# Exploring an antibody Fv against a Thermaceae antioxidant-domain protein

The target is an alkyl hydroperoxide reductase subunit C/thiol-specific antioxidant domain-containing protein from Thermaceae.

Target sequence: MDLWEHLGFKRMLIVFEPDLNYLKRFQAHLLSLAERDWLVIVVLSPGSPLRLEGALRERVCVLVDHDGTLRLRYQAAPGTSYAVEKNGRVKQIWSSPPTPADILECSA

Starting Fv, numbered sequentially along each chain: VH: QVQLVESGAEVKKPGSSVKVSCKASGGTFSKLRISWVRQAPGQGPEWMGGIIVRSGITKYAPKFQGRVTITADDFAGTVYMELSSLRSEDTAMYYCAKDYYEEPRIYLDVWGKGTTVTVSS VL: QSVLTQPPSVSAAPGQKVTISCSGSSSNIGNNPVSWYQQLPGTAPKLLIYDNNKRASGIPDRFSGSKSGTSATLGITGLQTGDEADYYCGTLDDSSDGVLVFGGGTKLTVL

Computed backbone of the complex, before any changes:
């Protein structure tokens, strides 16, 4: 599980166990986020039914937390979200997933 | 343990390009992040750029943006760095090095032996 | 012009202690972990210290690192002639869109 593979290259939005309707709100904004070096990483439990299609599948990174280690380490409930700077520092934490506008404000 | 070996030394004319290879062994190639670092005689190392092998995503230092291209060939287990529009000040030792990234920390934990690129007319 | 500043040279006798400084700013050393590299004559750099103060595998405990504010220090005790090398600090620099930066190097001479 390579959560830190993009460290130094990308800003990261790490979203634990989002639903598909939430991710669809990002679909119109994926190019704009990518132009600002944001990578969206979705962390799922092993039994998650979530399946990504189209642009979401191509631009969103999906990690499966097979043994629950990530959820435990980050004390994450469904919707817990982290904005992480390129240097690995956590800039913002949300208890429910942020909107694209929230992410763009975090970029400033 | 990952090992990195650069291609052999090269002598180039100003205005030409050079492409240096870095063959990786002893690990999972797709998990590597490879940086290219050069060192002119008597000077400190200078980071040129890097690549995430799995995705092909690259990043370049502003000084080299537009002149450097880094690519990876999964089949050959090799990363390439191409530097174009060579000048005499590009004469240096060129290293490939493995990024560490397993935690929110970045450093270069394995270095190749280096290869010399000499630019002269 | 190096973003990280190191003294050009230091020297000490065998068995003695030396320190090598590395000065930066809040956007690099202040916010990011520091690493140190040893470059023996005619060889590639080798990682000595990472995460400010942790020794790389196989590095003896007479090598140490520390960080305070925007400065980092490499310490070497029990100097040996085989320690004669160039030493470089490195870290991530946030102000340059997250590029890796190095010091200009410090030449250690063991007299």
């Amino acid at each position: 599980m390579d959560l830190w593979e993009h460290l130094g290259f990308k800003r990261m939005l790490i979203v634990f166990e989002p639903d598909l309707n939430y991710l669809k709100r990002f679909q119109a904004h994926l190019l704009s986020l990518a132009e600002r070096d944001w990578l969206v990483i979705v962390v799922l439990s092993p039994g998650s039914p979530l399946r990504l299609e189209g642009a979401l599948r191509e631009r969103v990174c999906v990690l499966v937390d097979h043994d629950g280690t990530l959820r435990l380490r980050y004390q994450a409930a469904p919707g817990t979200s982290y904005a992480v700077e390129k240097n690995g520092r956590v800039k913002q934490i949300w208890s429910s997933p942020p909107t694209p506008a929230d992410i763009l404000e975090c970029s400033a | 343990q990952v090992q990195l070996v650069e291609s052999g030394a090269e002598v180039k004319k100003p205005g030409s390009s050079v492409k240096v290879s870095c063959k990786a062994s002893g690990g999972t190639f797709s998990k590597l992040r490879i940086s290219w670092v050069r060192q002119a005689p008597g000077q400190g190392p200078e980071w040129m750029g890097g690549i995430i092998v799995r995705s092909g995503i690259t990043k370049y230092a502003p000084k080299f943006q537009g002149r450097v291209t880094i690519t990876a060939d999964d089949f050959a287990g090799t990363v390439y760095m191409e530097l174009s529009s060579l000048r005499s000040e590009d004469t240096a030792m060129y290293y490939c090095a493995k990024d560490y990234y397993e935690e929110p920390r970045i450093y270069l934990d394995v270095w190749g032996k280096g290869t010399t690129v000499t630019v002269s007319s | 012009q190096s973003v990280l500043t190191q003294p050009p040279s230091v020297s000490a006798a065998p068995g003695q202690k030396v320190t090598i400084s590395c000065s930066g700013s809040s956007s690099n050393i202040g916010n990011n972990p520091v690493s140190w590299y040893q470059q023996l004559p005619g060889t590639a750099p080798k990682l000595l210290i990472y995460d400010n103060n942790k020794r790389a595998s196989g590095i003896p405990d007479r090598f140490s690192g520390s960080k305070s504010g925007t400065s980092a220090t490499l310490g070497i005790t029990g100097l040996q002639t085989g320690d004669e090398a160039d030493y470089y600090c490195g870290t991530l620099d946030d102000s340059s869109d997250g590029v890796l930066v190095f010091g200009g190097g410090t030449k250690l001479t063991v007299l």

All structures and binding effects here come from computation, not experiment.

## Mutant 1

If heavy-chain I51D+R54N+I106R is introduced, binding is predicted to weaken greatly. In the starting design, our first template, CDR-H2 Arg54 forms a salt bridge with target Glu5, Ile51 grazes target Phe9, and CDR-H3 Ile106 rests against target Leu7. The mutant cannot be placed reliably. Losing a charge pair while putting charges at two hydrophobic positions plausibly explains this.

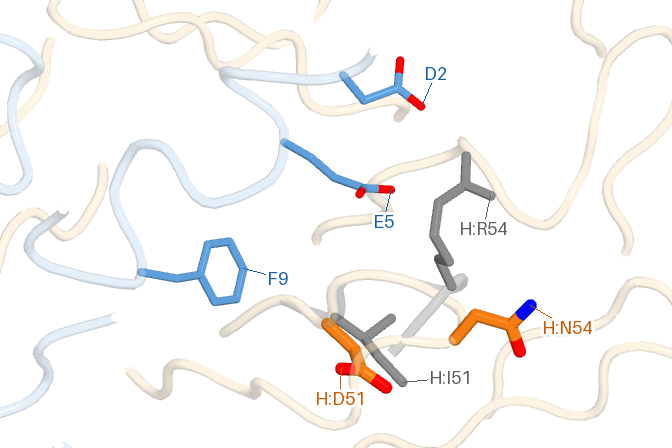
Heavy-chain R54N+I51D overlaid on the template's pose near target Asp2, Glu5 and Phe9, with old side chains gray, new ones orange and target residues blue. In every panel, a dashed line is a polar contact in that particular model; some don't hold up in repeat predictions, and the text doesn't count them.

## Mutant 2

When heavy-chain I57T+P104Q plus light-chain V99I is modeled, the complex is stabilized. The swapped residues themselves do little: Thr57 only brushes target Lys10, where isoleucine packed, Gln104 gives up proline's contact with target Trp4, and light-chain position 99 stays uninvolved.

However, heavy-chain Glu103 now lies against Trp4, and the backbone of light-chain Asn31 hydrogen-bonds to target Arg89. Removing a rigid proline may let CDR-H3 settle differently. This mutant becomes the template.

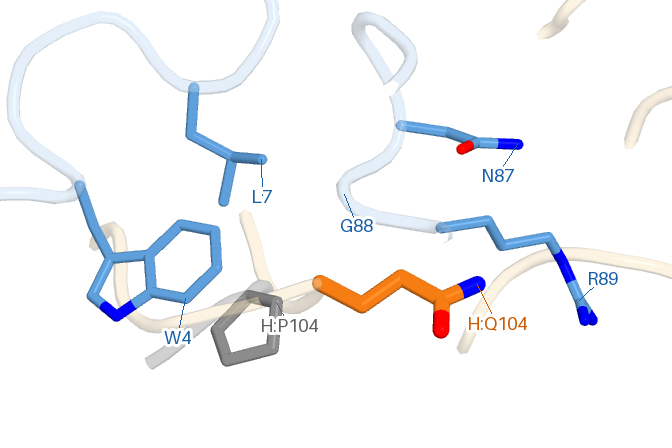
Heavy-chain P104Q near target Trp4, Leu7, Asn87 and Arg89.

## Mutant 3

For binding, heavy-chain I52S+E103W+Q104W plus light-chain L92N presumably makes the Fv far inferior to the template. No dependable pose emerges. In the template, heavy-chain Ile52 spans target Glu5, His6 and Phe9, Glu103 pairs with target Arg73, and light-chain Leu92 leans on target Asn87. Serine and asparagine offer less nonpolar surface, while adjacent tryptophans may crowd CDR-H3. The template stays.

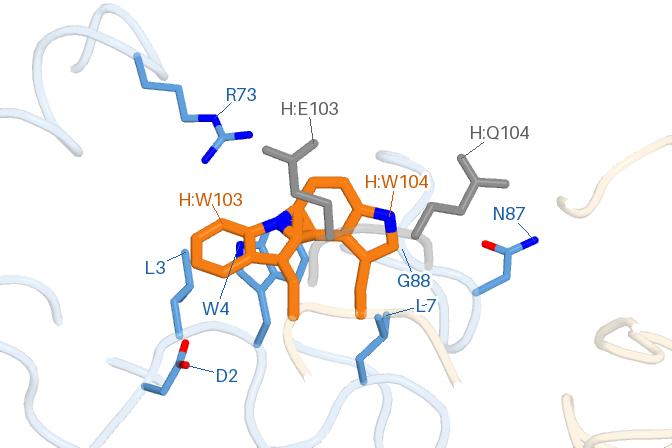
Heavy-chain E103W+Q104W overlaid on the template's pose near target Trp4, Arg73 and Asn87.

## Mutant 4

Heavy-chain G50F+E103D plus light-chain N32D is a large predicted loss for binding. The mutant has no trustworthy pose, so explanations are tentative. Heavy-chain Gly50 sits at the edge of target Phe9, where another ring may not fit. Asp103 keeps the charge that pairs with target Arg73 but has less reach. Light-chain Asn32 was only lightly touching target Asn87. The swaps are dropped.

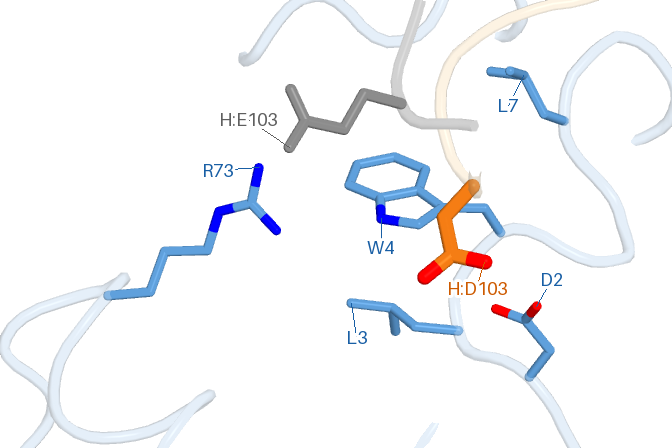
Heavy-chain E103D overlaid on the template's pose near target Trp4 and Arg73.

## Mutant 5

The form with heavy-chain Q104F+R105L plus light-chain N31D+G98T is predicted to grip the target more tightly. Phe104 lies against target Gly88 and Arg89, replacing glutamine's glancing contacts. Light-chain Asp31 keeps the backbone hydrogen bond to Arg89 and adds packing, with a charge that suits arginine. Leu105 and Thr98 make little or no contact.

Nearby, light-chain Ile99 reaches target Gly8 and Phe9, while heavy-chain Lys59 trades its hydrogen bond to Gly8 for packing. Broader coverage probably helps, and all four swaps enter the template.

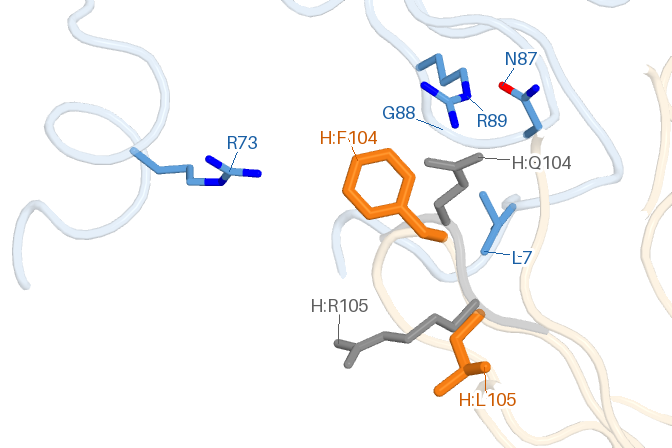
Heavy-chain Q104F+R105L near target Leu7, Gly88 and Arg89.

## Mutant 6

If heavy-chain Y101F+E103Y+I106V plus light-chain D97P is introduced, binding is expected to fall sharply. The modeled placement becomes unreliable. The swaps remove the acids from two salt bridges, heavy-chain Glu103 to target Arg73 and CDR-L3 Asp97 to target Lys86. They also trim Tyr101, which lies against target Trp4 and Glu5, and Ile106 beside target Leu7. These costs cannot be separated, and the template stands.

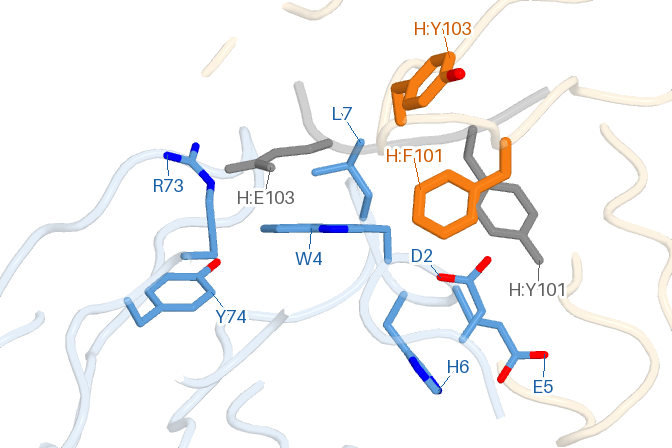
Heavy-chain E103Y+Y101F overlaid on the template's pose near target Trp4, Glu5 and Arg73.

## Mutant 7

When heavy-chain G50Q+I51P+Y101F is modeled, the complex is strongly destabilized. Its geometry is too uncertain to interpret. Gly50 and Ile51 merely skim target Phe9, but added bulk and a proline could distort the strand leading into CDR-H2. Y101F also appeared in mutant 6, though neither case isolates the missing hydroxyl. Nothing is carried forward.

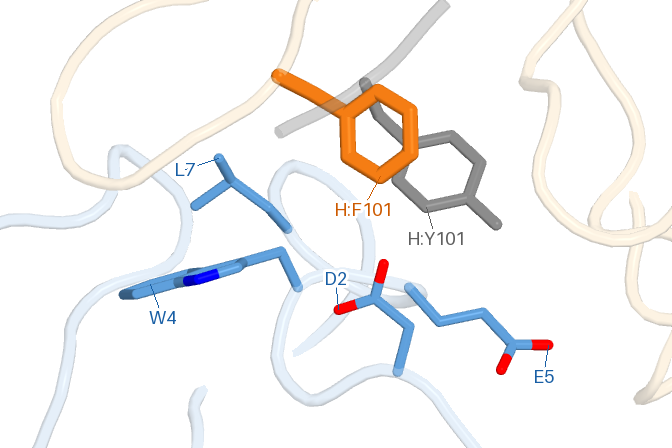
Heavy-chain Y101F near target Asp2, Trp4, Glu5 and Leu7.

## Mutant 8

For binding, heavy-chain K59H+E103P plus light-chain L92F presumably leaves the Fv on par with the template. His59 keeps target Phe9 and loses Gly8, but avoids lysine's like-charge approach to target Lys86. Pro103 retains target Trp4 without the Arg73 salt bridge. Light-chain Phe92 covers Lys86 as well as Asn87.

Target Asn87 also gains hydrogen bonds to heavy-chain Phe104 and light-chain Asn32, while losing packing from light-chain Asp94. Gains and losses seem to cancel, so the template stays.

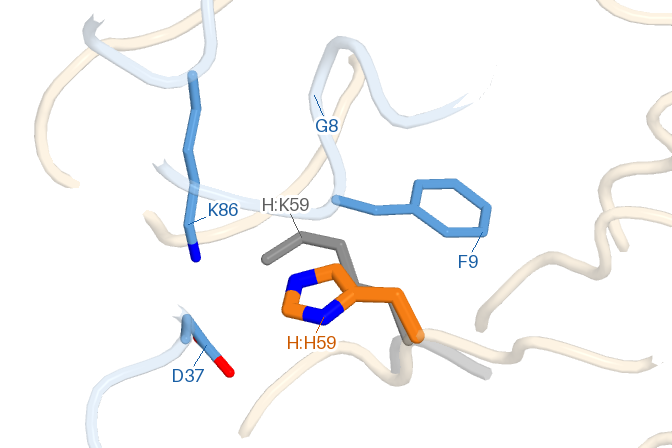
Heavy-chain K59H near target Gly8, Phe9, Asp37 and Lys86.

## Mutant 9

Heavy-chain R33F+Y101I plus light-chain D97I is a severe computed loss for binding. No convincing arrangement is found. CDR-H1 Arg33 normally hydrogen-bonds to the backbone of target Glu5 and Leu7 while lying against Phe9, and a phenylalanine side chain cannot donate those bonds. The isoleucines also remove the ring beside target Trp4 and the acid facing target Lys86. The template is kept.

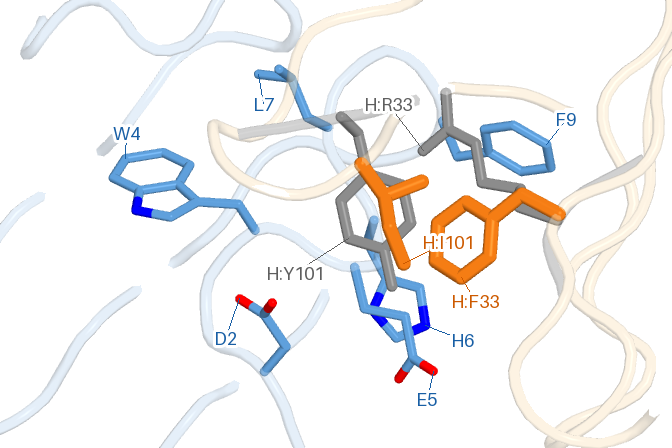
Heavy-chain R33F+Y101I overlaid on the template's pose near target Trp4, Glu5, Leu7 and Phe9.

## Mutant 10

The form with heavy-chain R33F+I106T plus light-chain L92I is predicted to grip far less tightly. Again the pose is unresolved without Arg33, making its backbone hydrogen bonds a leading suspect. Still, threonine is a more polar neighbor for target Leu7, and isoleucine changes the shape facing target Asn87. The mutant is set aside.

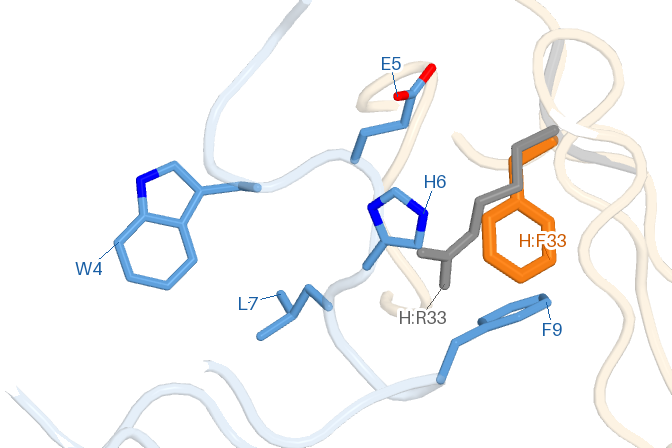
Heavy-chain R33F overlaid on the template's pose near target Glu5, Leu7 and Phe9.

## Mutant 11

If heavy-chain K59I+Y101H+F104Y is introduced, binding is predicted to weaken. Ile59 holds target Phe9 but loses Gly8, His101 holds target Trp4 but loses Glu5, and Tyr104 no longer sits snugly against target Gly88 and Arg89.

Light-chain Asp31 exchanges its backbone hydrogen bond to Arg89 for a salt bridge, and light-chain Asp94 loses packing with target Asn87. The thinner contact apparently outweighs the new charge pair, and the template remains.

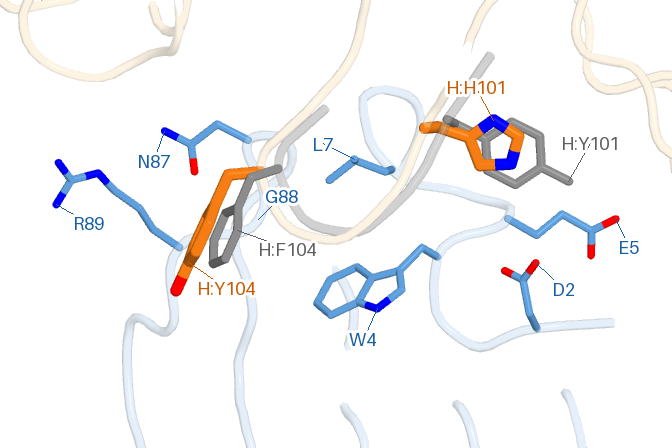
Heavy-chain F104Y+Y101H near target Trp4, Glu5, Gly88 and Arg89.

## Mutant 12

When heavy-chain I52R+E103P plus light-chain D97G is modeled, the complex is greatly destabilized. No credible pose remains. E103P was tolerated in mutant 8, so suspicion falls more on its companions. Arg52 puts a long, charged side chain where isoleucine fits against target Glu5, His6 and Phe9, and Gly97 cannot form the salt bridge with target Lys86. The template is unchanged.

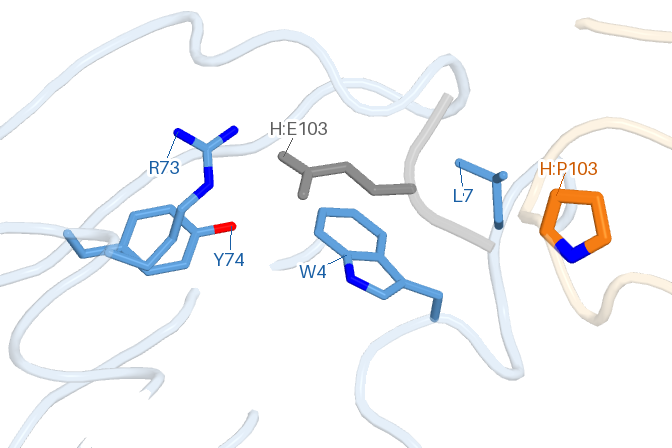
Heavy-chain E103P overlaid on the template's pose near target Trp4 and Arg73.

## Mutant 13

For binding, heavy-chain F104G+I106V plus light-chain N53S presumably leaves the Fv level with the template. Gly104 gives up the packing against target Gly88 and Arg89, Val106 only grazes target Leu7, and light-chain position 53 remains out of contact. A new salt bridge from light-chain Asp31 to Arg89 may compensate. The ring at position 104 thus looks dispensable, but the template stays.

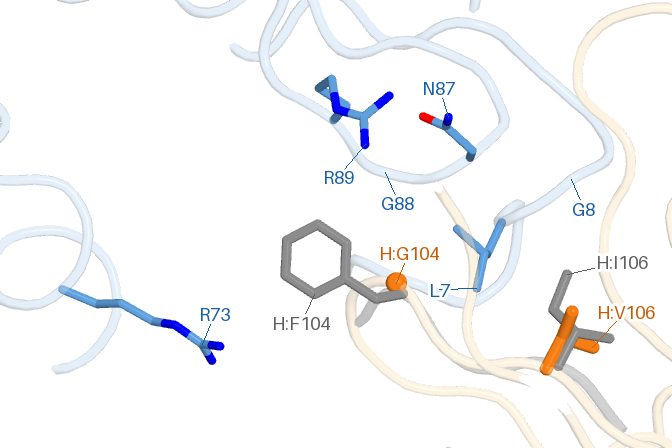
Heavy-chain F104G+I106V near target Leu7, Gly88 and Arg89.

## Mutant 14

Heavy-chain T57L+F104Q plus light-chain S96L is a predicted gain for binding. Leu57 settles against target Phe9 and Lys10, which threonine only brushed; its longer hydrocarbon suits both an aromatic ring and lysine's aliphatic stem. Gln104 now preserves the contacts with target Gly88 and Arg89, while light-chain Leu96 makes no lasting contact.

Heavy-chain Lys59 trades packing with target Gly8 for its earlier hydrogen bond. Light-chain Thr98 reaches target Lys86 and Asn87 as Ile99 leaves Gly8 and Phe9. No single swap can be credited, and together they form the new template.

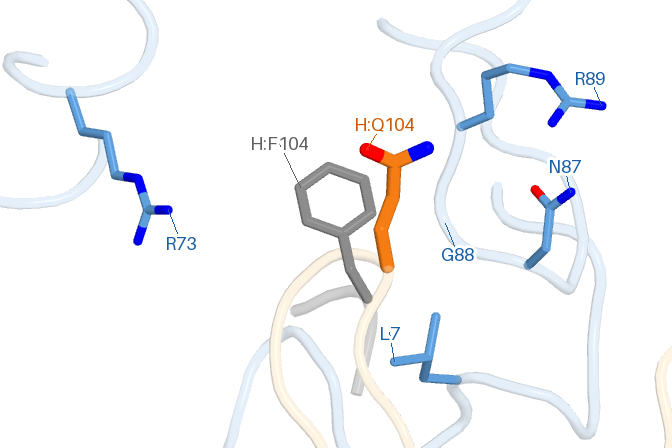
Heavy-chain F104Q near target Asn87, Gly88 and Arg89.

## Mutant 15

The form with heavy-chain R33H+K59L plus light-chain L92N is expected to grip much less tightly. Its position on the target is uncertain. His33 probably lacks arginine's reach to the target backbone at Glu5 and Leu7, Leu59 cannot donate lysine's hydrogen bond to target Gly8, and Asn92 offers target Asn87 less nonpolar surface. The template is retained.

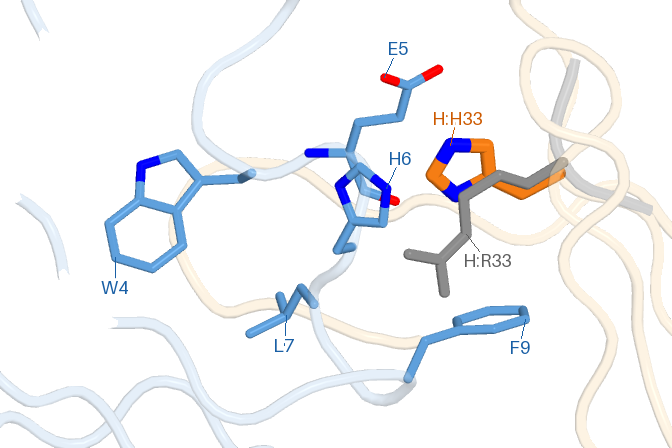
Heavy-chain R33H overlaid on the template's pose near target Glu5, Leu7 and Phe9.

## The final design and what the target wants

Mutant 14 is the best overall, with a confidently modeled interface and far better predicted binding than the start. It carries heavy-chain I57L+P104Q+R105L plus light-chain N31D+S96L+G98T+V99I.

Final Fv: VH: QVQLVESGAEVKKPGSSVKVSCKASGGTFSKLRISWVRQAPGQGPEWMGGIIVRSGLTKYAPKFQGRVTITADDFAGTVYMELSSLRSEDTAMYYCAKDYYEEQLIYLDVWGKGTTVTVSS VL: QSVLTQPPSVSAAPGQKVTISCSGSSSNIGDNPVSWYQQLPGTAPKLLIYDNNKRASGIPDRFSGSKSGTSATLGITGLQTGDEADYYCGTLDDSLDTILVFGGGTKLTVL

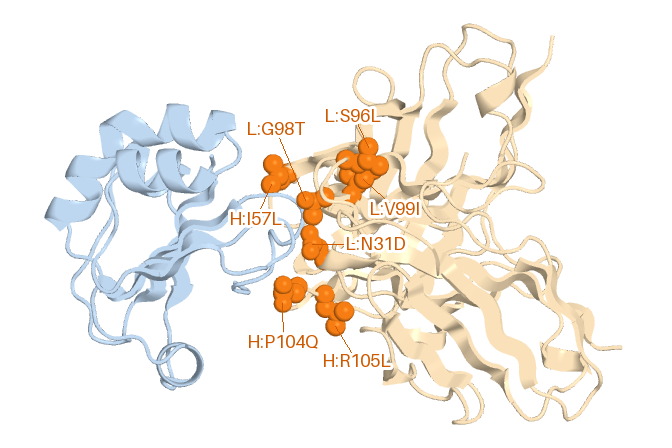
The final complex, with the target pale blue, the binder pale orange and side chains that differ from the start as orange spheres.

The predictions favor a heavy chain that covers the target's N-terminal loop from Trp4 to Lys10. Arg33 and Lys59 supply long hydrogen-bond donors for its backbone, and Arg54 pairs with target Glu5. Ile52, Leu57, Tyr101 and Ile106 provide aliphatic and aromatic packing.

Along the target's Lys86 to Arg89 loop, the models favor light-chain Asp97 as an acidic partner, Asn32 and Asp94 for hydrogen bonds, and Leu92 and Thr98 for packing. Heavy-chain position 104 accepts glutamine or phenylalanine. The salt bridge from heavy-chain Glu103 to target Arg73 appears replaceable when other contacts compensate.

The predictions argue against enlarging heavy-chain Gly50, putting aspartate or proline at Ile51, or replacing Arg33, Ile52, Tyr101 or light-chain Asp97. Every mutant that did so fared worse, although each carried several swaps, so the individual effects remain inferences.